# Fitting a helical minibinder to ribonuclease VapC

This site on ribonuclease VapC from Actinomycetes mixes aliphatic side chains with carboxylates and arginines across a largely helical surface. Covering hydrocarbon is generally favorable, but stripping water from a charge is costly unless a partner replaces it. A binder has to manage both at once.

Target sequence: MIIYIDTSALGRVYLGDQSDSTELTRVVYEGDRPVITSELTDVEIASTLARASRGGVIDSVTANGLLDRYAADTSDTGPLGVVALDSDTIALAQRYVLSTPLRTLDAIHLAACARFGESTPDEVRLLSRDNRQNEAAQALGIALAED

The starting design, and the first lead, is a 68-residue minibinder with two helices.

Starting sequence: MSIIRRRDESNRERIRSSAFRILEHLLESFVRRLSEHLREDPGGYRALLEDLEAIIEVLEAFVEVFGD

Predicted complex (target, then binder):
């Protein structure tokens, strides 16, 4: 089993501000399962940290340090694999938006999860902390890491 | 579909590259859906709005990261 983690869950690892942040941290760094995300997460994590800094939740030195940690985590030697977003993934996300109440960026995560699952014999399951995302995944036949 | 290789790049360059790739795909999608909407009944109206909102969100993220 491979875990696709979206930004709603991964952001909790870096900010450490939720009751489940410790468990999500273990999943990424100490878990037995490969964890992947996509190029969309580069943008969304950066935005999350920038907003936290502008809102005074963390200072800019801390935000830059956390972004450096994300860069290391998504490097060739880090615990997070990153899938590229290609035209086929965007096309699948477009179809999801037509059939399911999803924001386009949320659908991109689901499409990346599903398309990576098509390219490997391993089952790929979504790890999200957004209830609407989990509901949409189940409606589209995408299994959740936490059932 | 495969895991991409990530060699030593600055965080800012990688984020910029990802944002650009995403924006390119979203703009192509928006143009396609708009063209279909103009030829067909408004069944794709919600999808047009979602694509536009996604473009705005990526642009806002870009400003958040590079707007200093």
């Amino acid at each position: 089993m491979i875990i696709y983690i979206d930004t709603s869950a991964l952001g909790r690892v870096y900010l450490g501000d939720q009751s489940d942040s410790t468990e999500l941290t273990r999943v990424v760094y100490e878990g037995d399962r490969p964890v992947i995300t996509s190029e969309l997460t580069d943008v969304e994590i950066a935005s999350t940290l920038a907003r936290a800094s502008r809102g005074g939740v963390i200072d800019s030195v801390t935000a830059n340090g956390l972004l450096d940690r994300y860069a290391a985590d998504t490097s060739d030697t880090g615990p997070l694999g990153v899938v590229a977003l290609d035209s086929d993934t965007i096309a699948l996300a477009q179809r999801y938006v037509l059939s399911t109440p999803l924001r386009t960026l949320d659908a991109i995560h689901l499409a990346a999860c599903a398309r990576f699952g098509e390219s490997t014999p391993d089952e790929v399951r979504l790890l999200s902390r957004d209830n609407r995302q989990n509901e949409a995944a189940q409606a589209l036949g995408i299994a959740l890491a936490e059932d | 579909m495969s895991i991409i290789r990530r060699r030593d790049e600055s965080n800012r360059e990688r984020i910029r590259s990802s944002a650009f790739r995403i924006l390119e795909h979203l703009l192509e999608s928006f143009v396609r859906r708009l063209s279909e909407h103009l030829r067909e009944d408004p069944g794709g109206y919600r999808a047009l709005l979602e694509d536009l909102e996604a473009i705005i969100e990526v642009l806002e993220a870009f400003v958040e990261v590079f707007g200093d």

All structures and binding outcomes here come from prediction, and none has been measured. Every substitution is made in the binder, on whichever design is the current lead.

## 1. Serine 2 to asparagine, arginine 6 to lysine

With both substitutions included, the binder is predicted to track the current lead closely. Asn2, in the N-terminal loop, forms a backbone hydrogen bond with target Ala84. In helix 1, Lys6 loses arginine's salt bridge to target Asp42 and hydrogen bond to target Thr74. Binder Arg7 takes over the salt bridge, which may compensate. Neither substitution is kept.

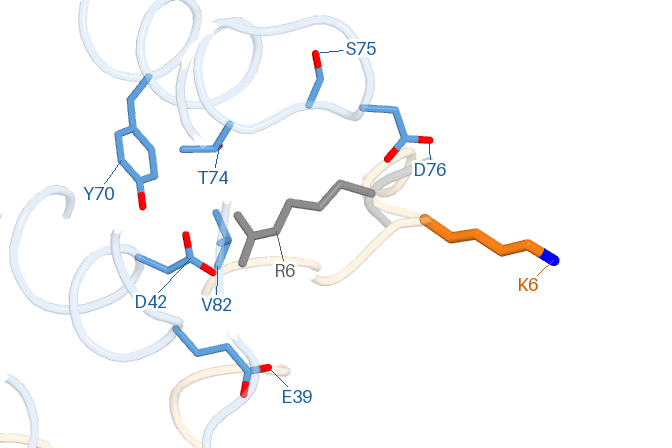
Arginine 6 (gray) to lysine (orange), with target residues including Asp42, Thr74 and Asp76 in blue. In every panel, a dashed line is a polar contact in that particular model; the text counts only contacts that most of the models share.

## 2. Arginine 14 to lysine, glutamate 50 to methionine

This mutant is expected to bind less avidly than the current lead and is dropped. In the lead, Arg14 of helix 1 rests against target Asp42, while Glu50 of helix 2 touches target Val97 and hydrogen-bonds through its backbone to target Thr104. The mutant cannot be placed reliably, and either change could be responsible.

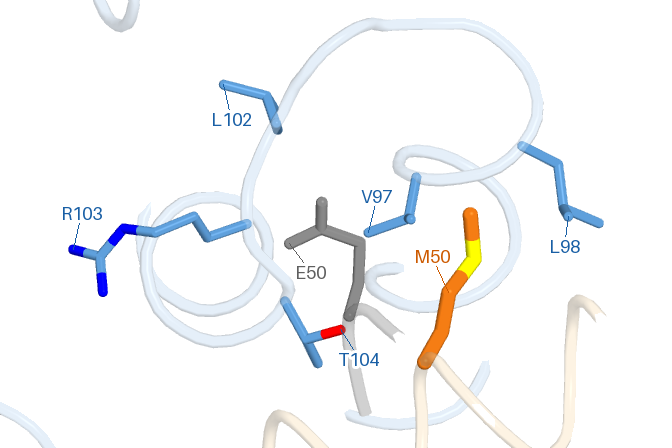
Glutamate 50 to methionine, near target Val97, Arg103 and Thr104.

## 3. Methionine 1 to tyrosine, arginine 14 to asparagine

The binder bearing this pair underperforms the current lead in prediction, with no dependable binding geometry. The lead's terminal Met1 lies against target Val83, Arg115 and Phe116. A rigid ring may fit there less easily, or asparagine may lack the reach and charge that suit target Asp42. The lead stands.

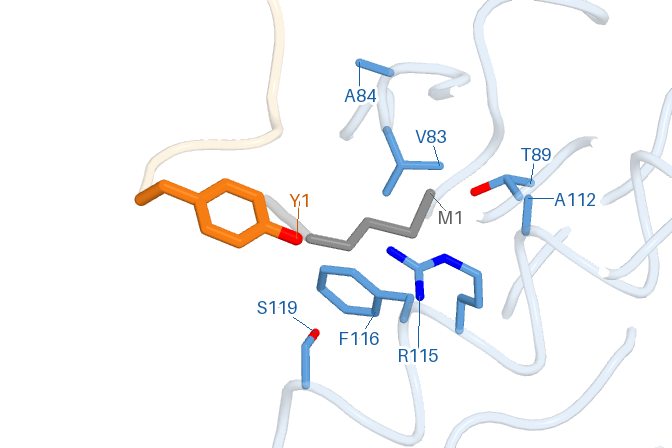
Methionine 1 to tyrosine, laid onto the earlier pose beside target Val83, Arg115 and Phe116.

## 4. Leucine 26 to methionine, arginine 46 to methionine

As long as both methionines are included, the binder is predicted to trail the current lead. Binder Leu26, in helix 1, only grazes target Thr104, Leu105 and Ile108. Binder Arg46, in helix 2, hydrogen-bonds to the backbone of target Val97, which a methionine side chain cannot do. The mutant's placement is uncertain, leaving the cause open, and both changes are discarded.

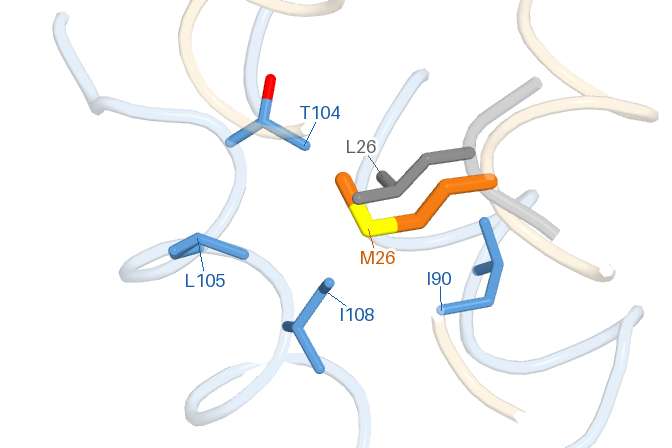
Leucine 26 to methionine, near target Ile90, Leu105 and Ile108.

## 5. Arginine 14 to serine, glutamate 60 to isoleucine

The binder with these substitutions is expected to bind less avidly than the current lead, which is retained. No clear pose emerges. Serine removes most of the side chain that meets target Asp42, and isoleucine removes a helix 2 carboxylate at the edge of target Arg51. Replacing binder Arg14 repeatedly accompanies a loss, suggesting that it matters, although it is never changed alone.

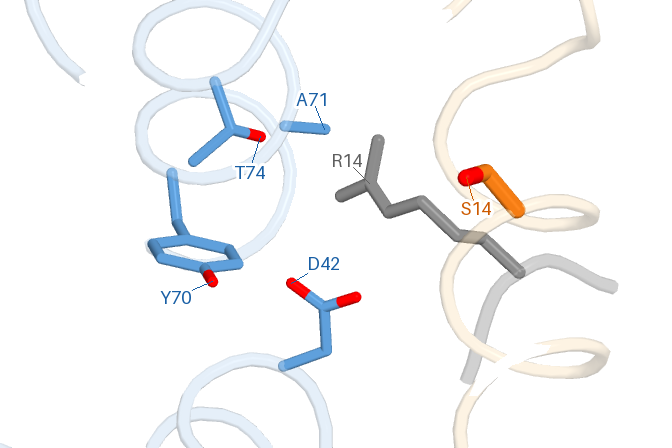
Arginine 14 to serine, near target Asp42, Ala71 and Thr74.

## 6. Isoleucine 3 to methionine, glutamate 57 to tryptophan

The modelled mutant performs like the current lead and is not adopted. Met3, early in helix 1, trades target Gly81 and Val82 for a patch including Val83 and Arg115, which binder Met1 vacates. In helix 2, Trp57 gives up the salt bridge to target Arg103 but keeps target Leu105 and spreads over Val43, Glu44 and Ser47. The added packing plausibly offsets the lost charge pair.

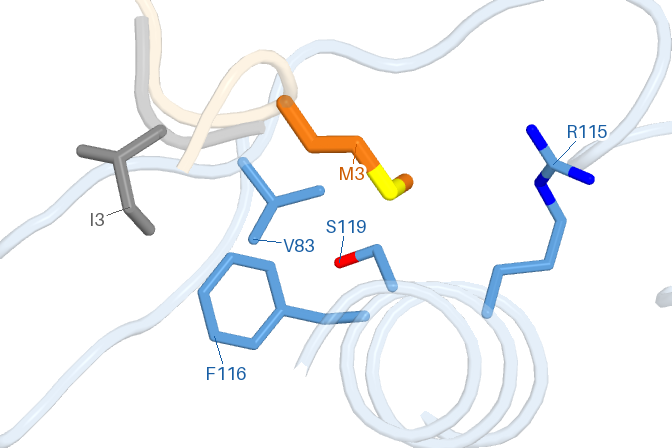
Isoleucine 3 to methionine, with the old binder laid onto the new pose by target Val83, Arg115 and Phe116.

## 7. Isoleucine 22 to tyrosine

With this tyrosine included, the binder is predicted to underperform the current lead. Binder Ile22, in helix 1, nestles against target Leu40 and Leu85. The mutant has no trustworthy pose, but a large ring with a polar tip probably fits this aliphatic patch poorly. Isoleucine stays.

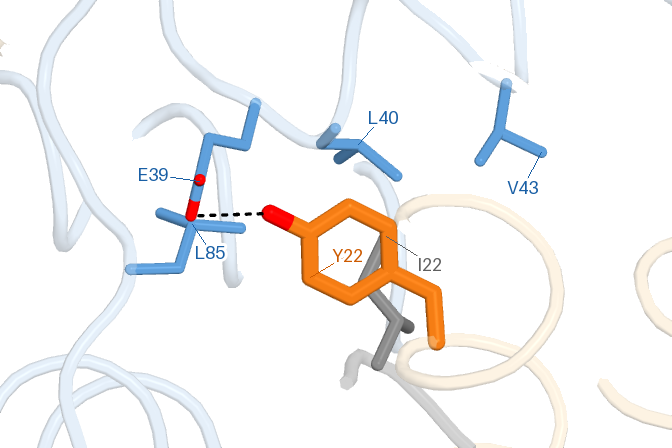
Isoleucine 22 to tyrosine, among target Glu39, Leu40, Val43 and Leu85.

## 8. Asparagine 11 to serine

The serine mutant is expected to bind about as avidly as the current lead. At this helix 1 position, Ser11 keeps the hydrogen bond to target Asp68 and contact with target Leu67, while losing target Ala71 and the bond to the Leu67 backbone. A smaller polar group seems sufficient, but the substitution is not carried forward.

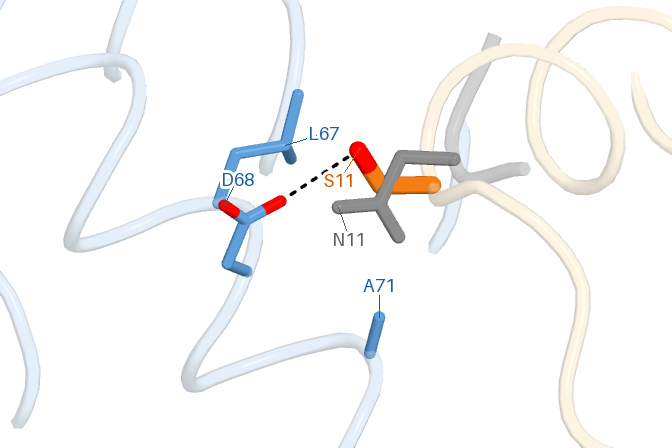
Asparagine 11 to serine, beside target Leu67, Asp68 and Ala71.

## 9. Glutamate 64 to leucine

The binder bearing leucine here is computed to underperform the current lead. Binder Glu64, late in helix 2, lies along target Arg51 and forms a salt bridge with target Arg54. The mutant's position is unresolved, but leucine cannot pair with a charge, a likely handicap beside these arginines. Glutamate is retained.

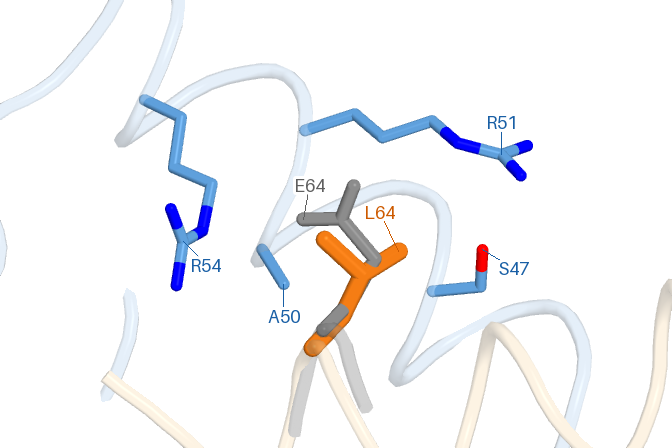
Glutamate 64 to leucine, near target Arg51 and Arg54.

## 10. Isoleucine 15 to histidine

As long as this histidine is present, the binder is predicted to fall behind the current lead. Binder Ile15, in helix 1, covers target Ala46 and Leu67. A flat, polar imidazole is probably a poor match for those hydrocarbon side chains, though there is no reliable mutant complex to inspect. The lead is unchanged.

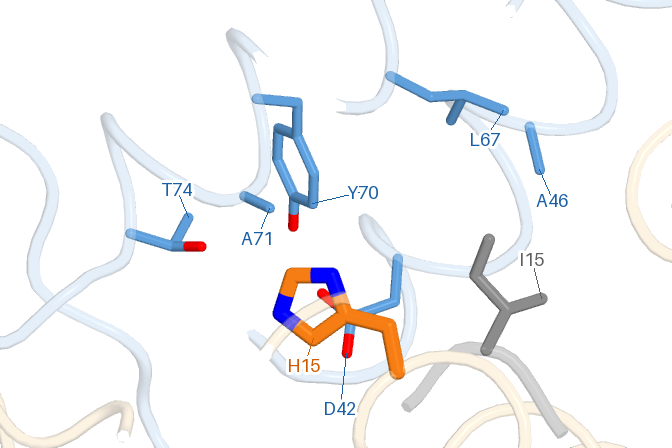
Isoleucine 15 to histidine, near target Ala46, Leu67 and Tyr70.

## 11. Arginine 46 to tyrosine, aspartate 51 to threonine

This mutant is expected to bind about as avidly as the current lead. Both helix 2 positions change partners: Tyr46 leaves target Val97 for Leu98, and Thr51 hydrogen-bonds to target Gln94 instead of Thr104. Binder Glu50 gains a hydrogen bond to target Thr104, so the exchanges may balance. Neither substitution is kept.

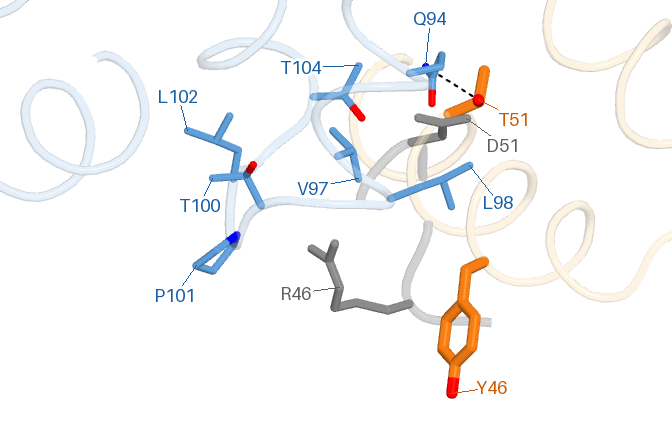
Arginine 46 to tyrosine and aspartate 51 to threonine, near target Gln94, Val97, Leu98 and Thr104.

## 12. Glutamate 57 to alanine

The binder bearing this alanine underperforms the current lead in prediction and is set aside, with no well-defined pose. A methyl group cannot reproduce glutamate's salt bridge to target Arg103 and offers little to target Leu105. Since tryptophan is tolerated in mutant 6, the position may need enough reach to engage the target, whether through charge or packing.

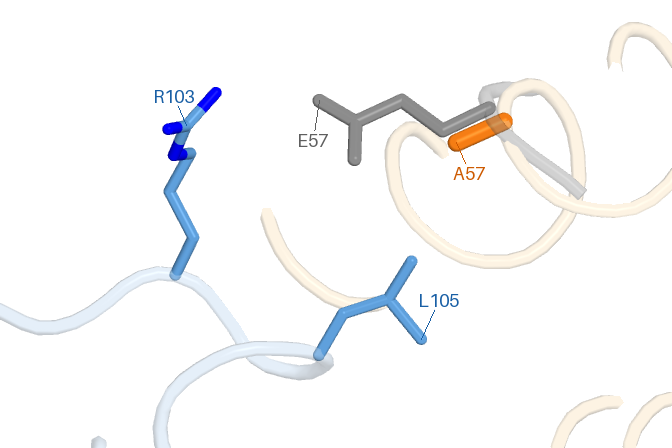
Glutamate 57 to alanine, beside target Arg103 and Leu105.

## 13. Isoleucine 22 to serine, glutamate 50 to isoleucine

With this pair included, the binder is predicted to underperform the current lead, and its placement is unreliable. Ser22 probably leaves target Leu40 and Leu85 poorly covered, consistent with the aliphatic preference suggested by mutant 7. Ile50 also removes a charge near target Val97 and Thr104, so the effects cannot be separated. Both are dropped.

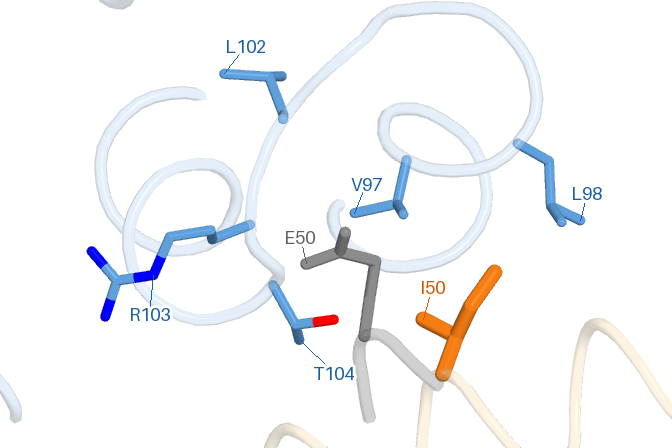
Glutamate 50 to isoleucine, near target Val97, Arg103 and Thr104.

## 14. Serine 18 to asparagine, alanine 61 to aspartate

The binder with these substitutions is expected to bind far more avidly than the current lead, and both are carried forward. In helix 1, Asn18 preserves serine's hydrogen bond to target Asp42. In helix 2, where alanine only brushes target Val43 and Ser47, Asp61 hydrogen-bonds to Ser47, touches target Ala50 and forms salt bridges with target Arg51 and Arg54.

A carboxylate meeting this basic patch is the likeliest explanation, although neither substitution is tested alone. The pose also shifts: binder Ile15 gains target Asp42, Tyr70 and Ala71, while binder Asn11 releases target Leu67 and Asp68.

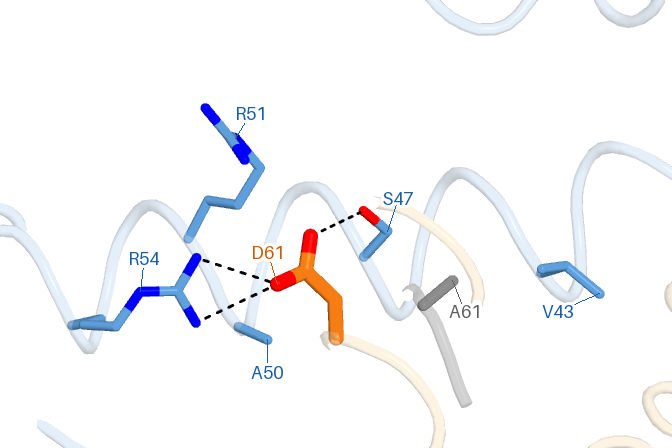
Alanine 61 to aspartate, near target Ser47, Ala50, Arg51 and Arg54.

## 15. Valine 58 to threonine

The modelled binder bearing threonine underperforms the current lead and is not kept. This helix 2 position contacts target Val43 before and after, but swapping a methyl for a hydroxyl probably adds a desolvation cost against that nonpolar partner. Elsewhere, binder Glu36 loses target Leu98, and binder Ala54 loses target Arg103.

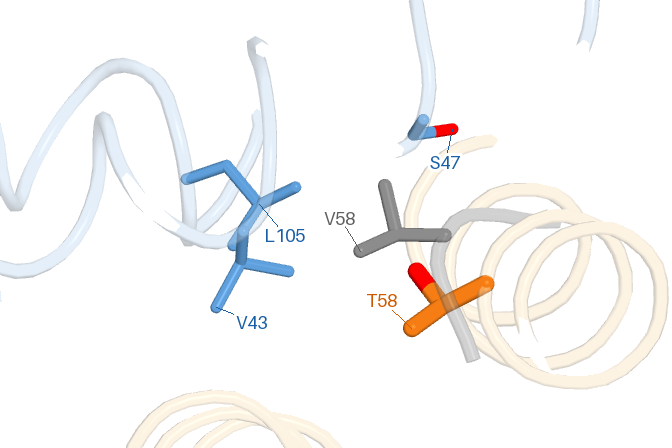
Valine 58 to threonine, near target Val43, Ser47 and Leu105.

## 16. Valine 58 to leucine

With this leucine included, the binder is predicted to outbind the current lead, and it takes over as lead. Leu58 keeps target Val43 and extends to target Leu105, suggesting that a longer hydrocarbon fills the space better. Other contacts adjust: binder Leu23 gains target Val43 and binder Arg14 gains target Ser75, while binder Arg33 loses target Val97 and Leu102.

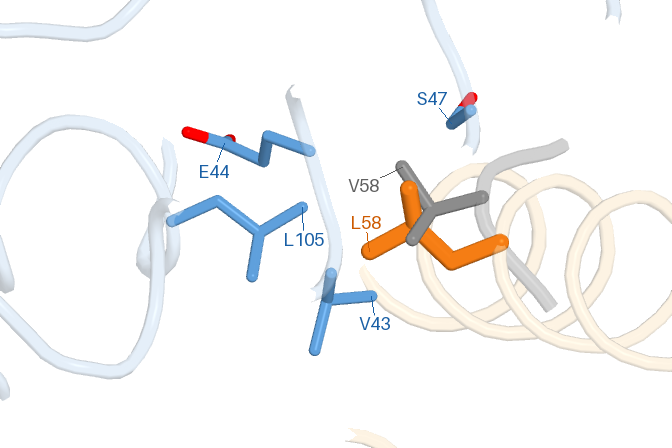
Valine 58 to leucine, near target Val43, Glu44, Ser47 and Leu105.

## 17. Aspartate 51 to serine

This mutant is expected to bind about as avidly as the current lead. Binder Asp51 hydrogen-bonds to both the backbone and side chain of target Thr104. Ser51 loses the backbone bond but keeps the other and rests against the threonine, so a negative charge appears dispensable here. The lead keeps aspartate.

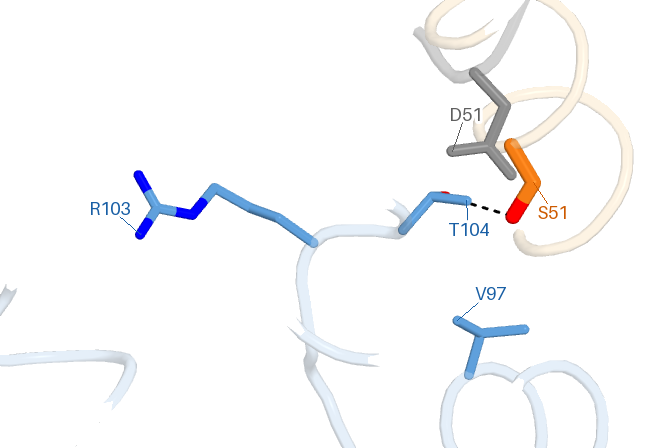
Aspartate 51 to serine, near target Val97, Arg103 and Thr104.

## 18. Arginine 6 to tyrosine, glycine 44 to glutamate

The binder bearing this pair is computed to perform like the current lead, and neither change is adopted. Binder Arg6, engaged in the starting pose, no longer makes persistent contact with the target, and neither does Tyr6. Binder loop position 44 also lacks a stable partner with either residue, which probably explains the indifference.

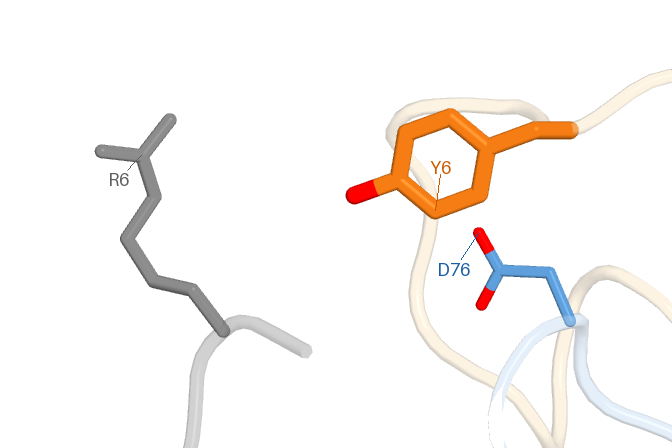
Arginine 6 to tyrosine, with the old binder laid onto the new pose and target Asp76 shown.

## The resulting design

The best design is mutant 16, which combines serine 18 to asparagine, valine 58 to leucine and alanine 61 to aspartate. It is predicted to bind far better than the starting design, and its interface is modelled with confidence.

Final sequence: MSIIRRRDESNRERIRSNAFRILEHLLESFVRRLSEHLREDPGGYRALLEDLEAIIELLEDFVEVFGD

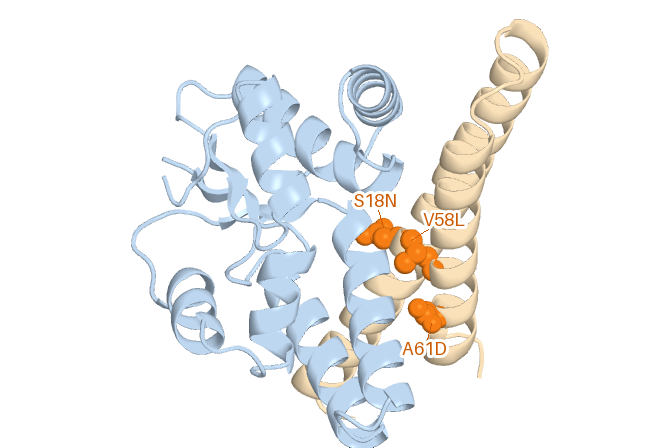
The whole final complex, with the target pale blue, the binder pale orange and the substituted Asn18, Leu58 and Asp61 side chains as orange spheres.

## What VapC wants from a binder

The predictions favor carboxylates facing target Arg51 and Arg54, supplied in the final pose by Glu57, Asp61 and Glu64 of helix 2. Beside them, they favor well-fitted aliphatic side chains: binder Leu58 spans target Val43 and Leu105, binder Ile22 covers target Leu40, Val43 and Leu85, and binder Ile15 meets target Tyr70 and Ala71.

Polar partners complete the modelled interface. Binder Arg12 and Arg21 pair with target Asp68 and Glu39, respectively. Hydrogen bonds link binder Asn18 to target Asp42, binder Arg14 to target Thr74, and binder Asp51 to target Thr104, where serine also serves.

The predictions disfavor polar or aromatic replacements of the kind tried at binder positions 15 and 22, a hydroxyl at 58, and leucine in place of the charge at 64. Results from the starting pose also argue against trimming position 57 to alanine and, less certainly, against replacing Arg14. Overall, they favor keeping the nonpolar patch covered while giving the neighboring target arginines acidic partners.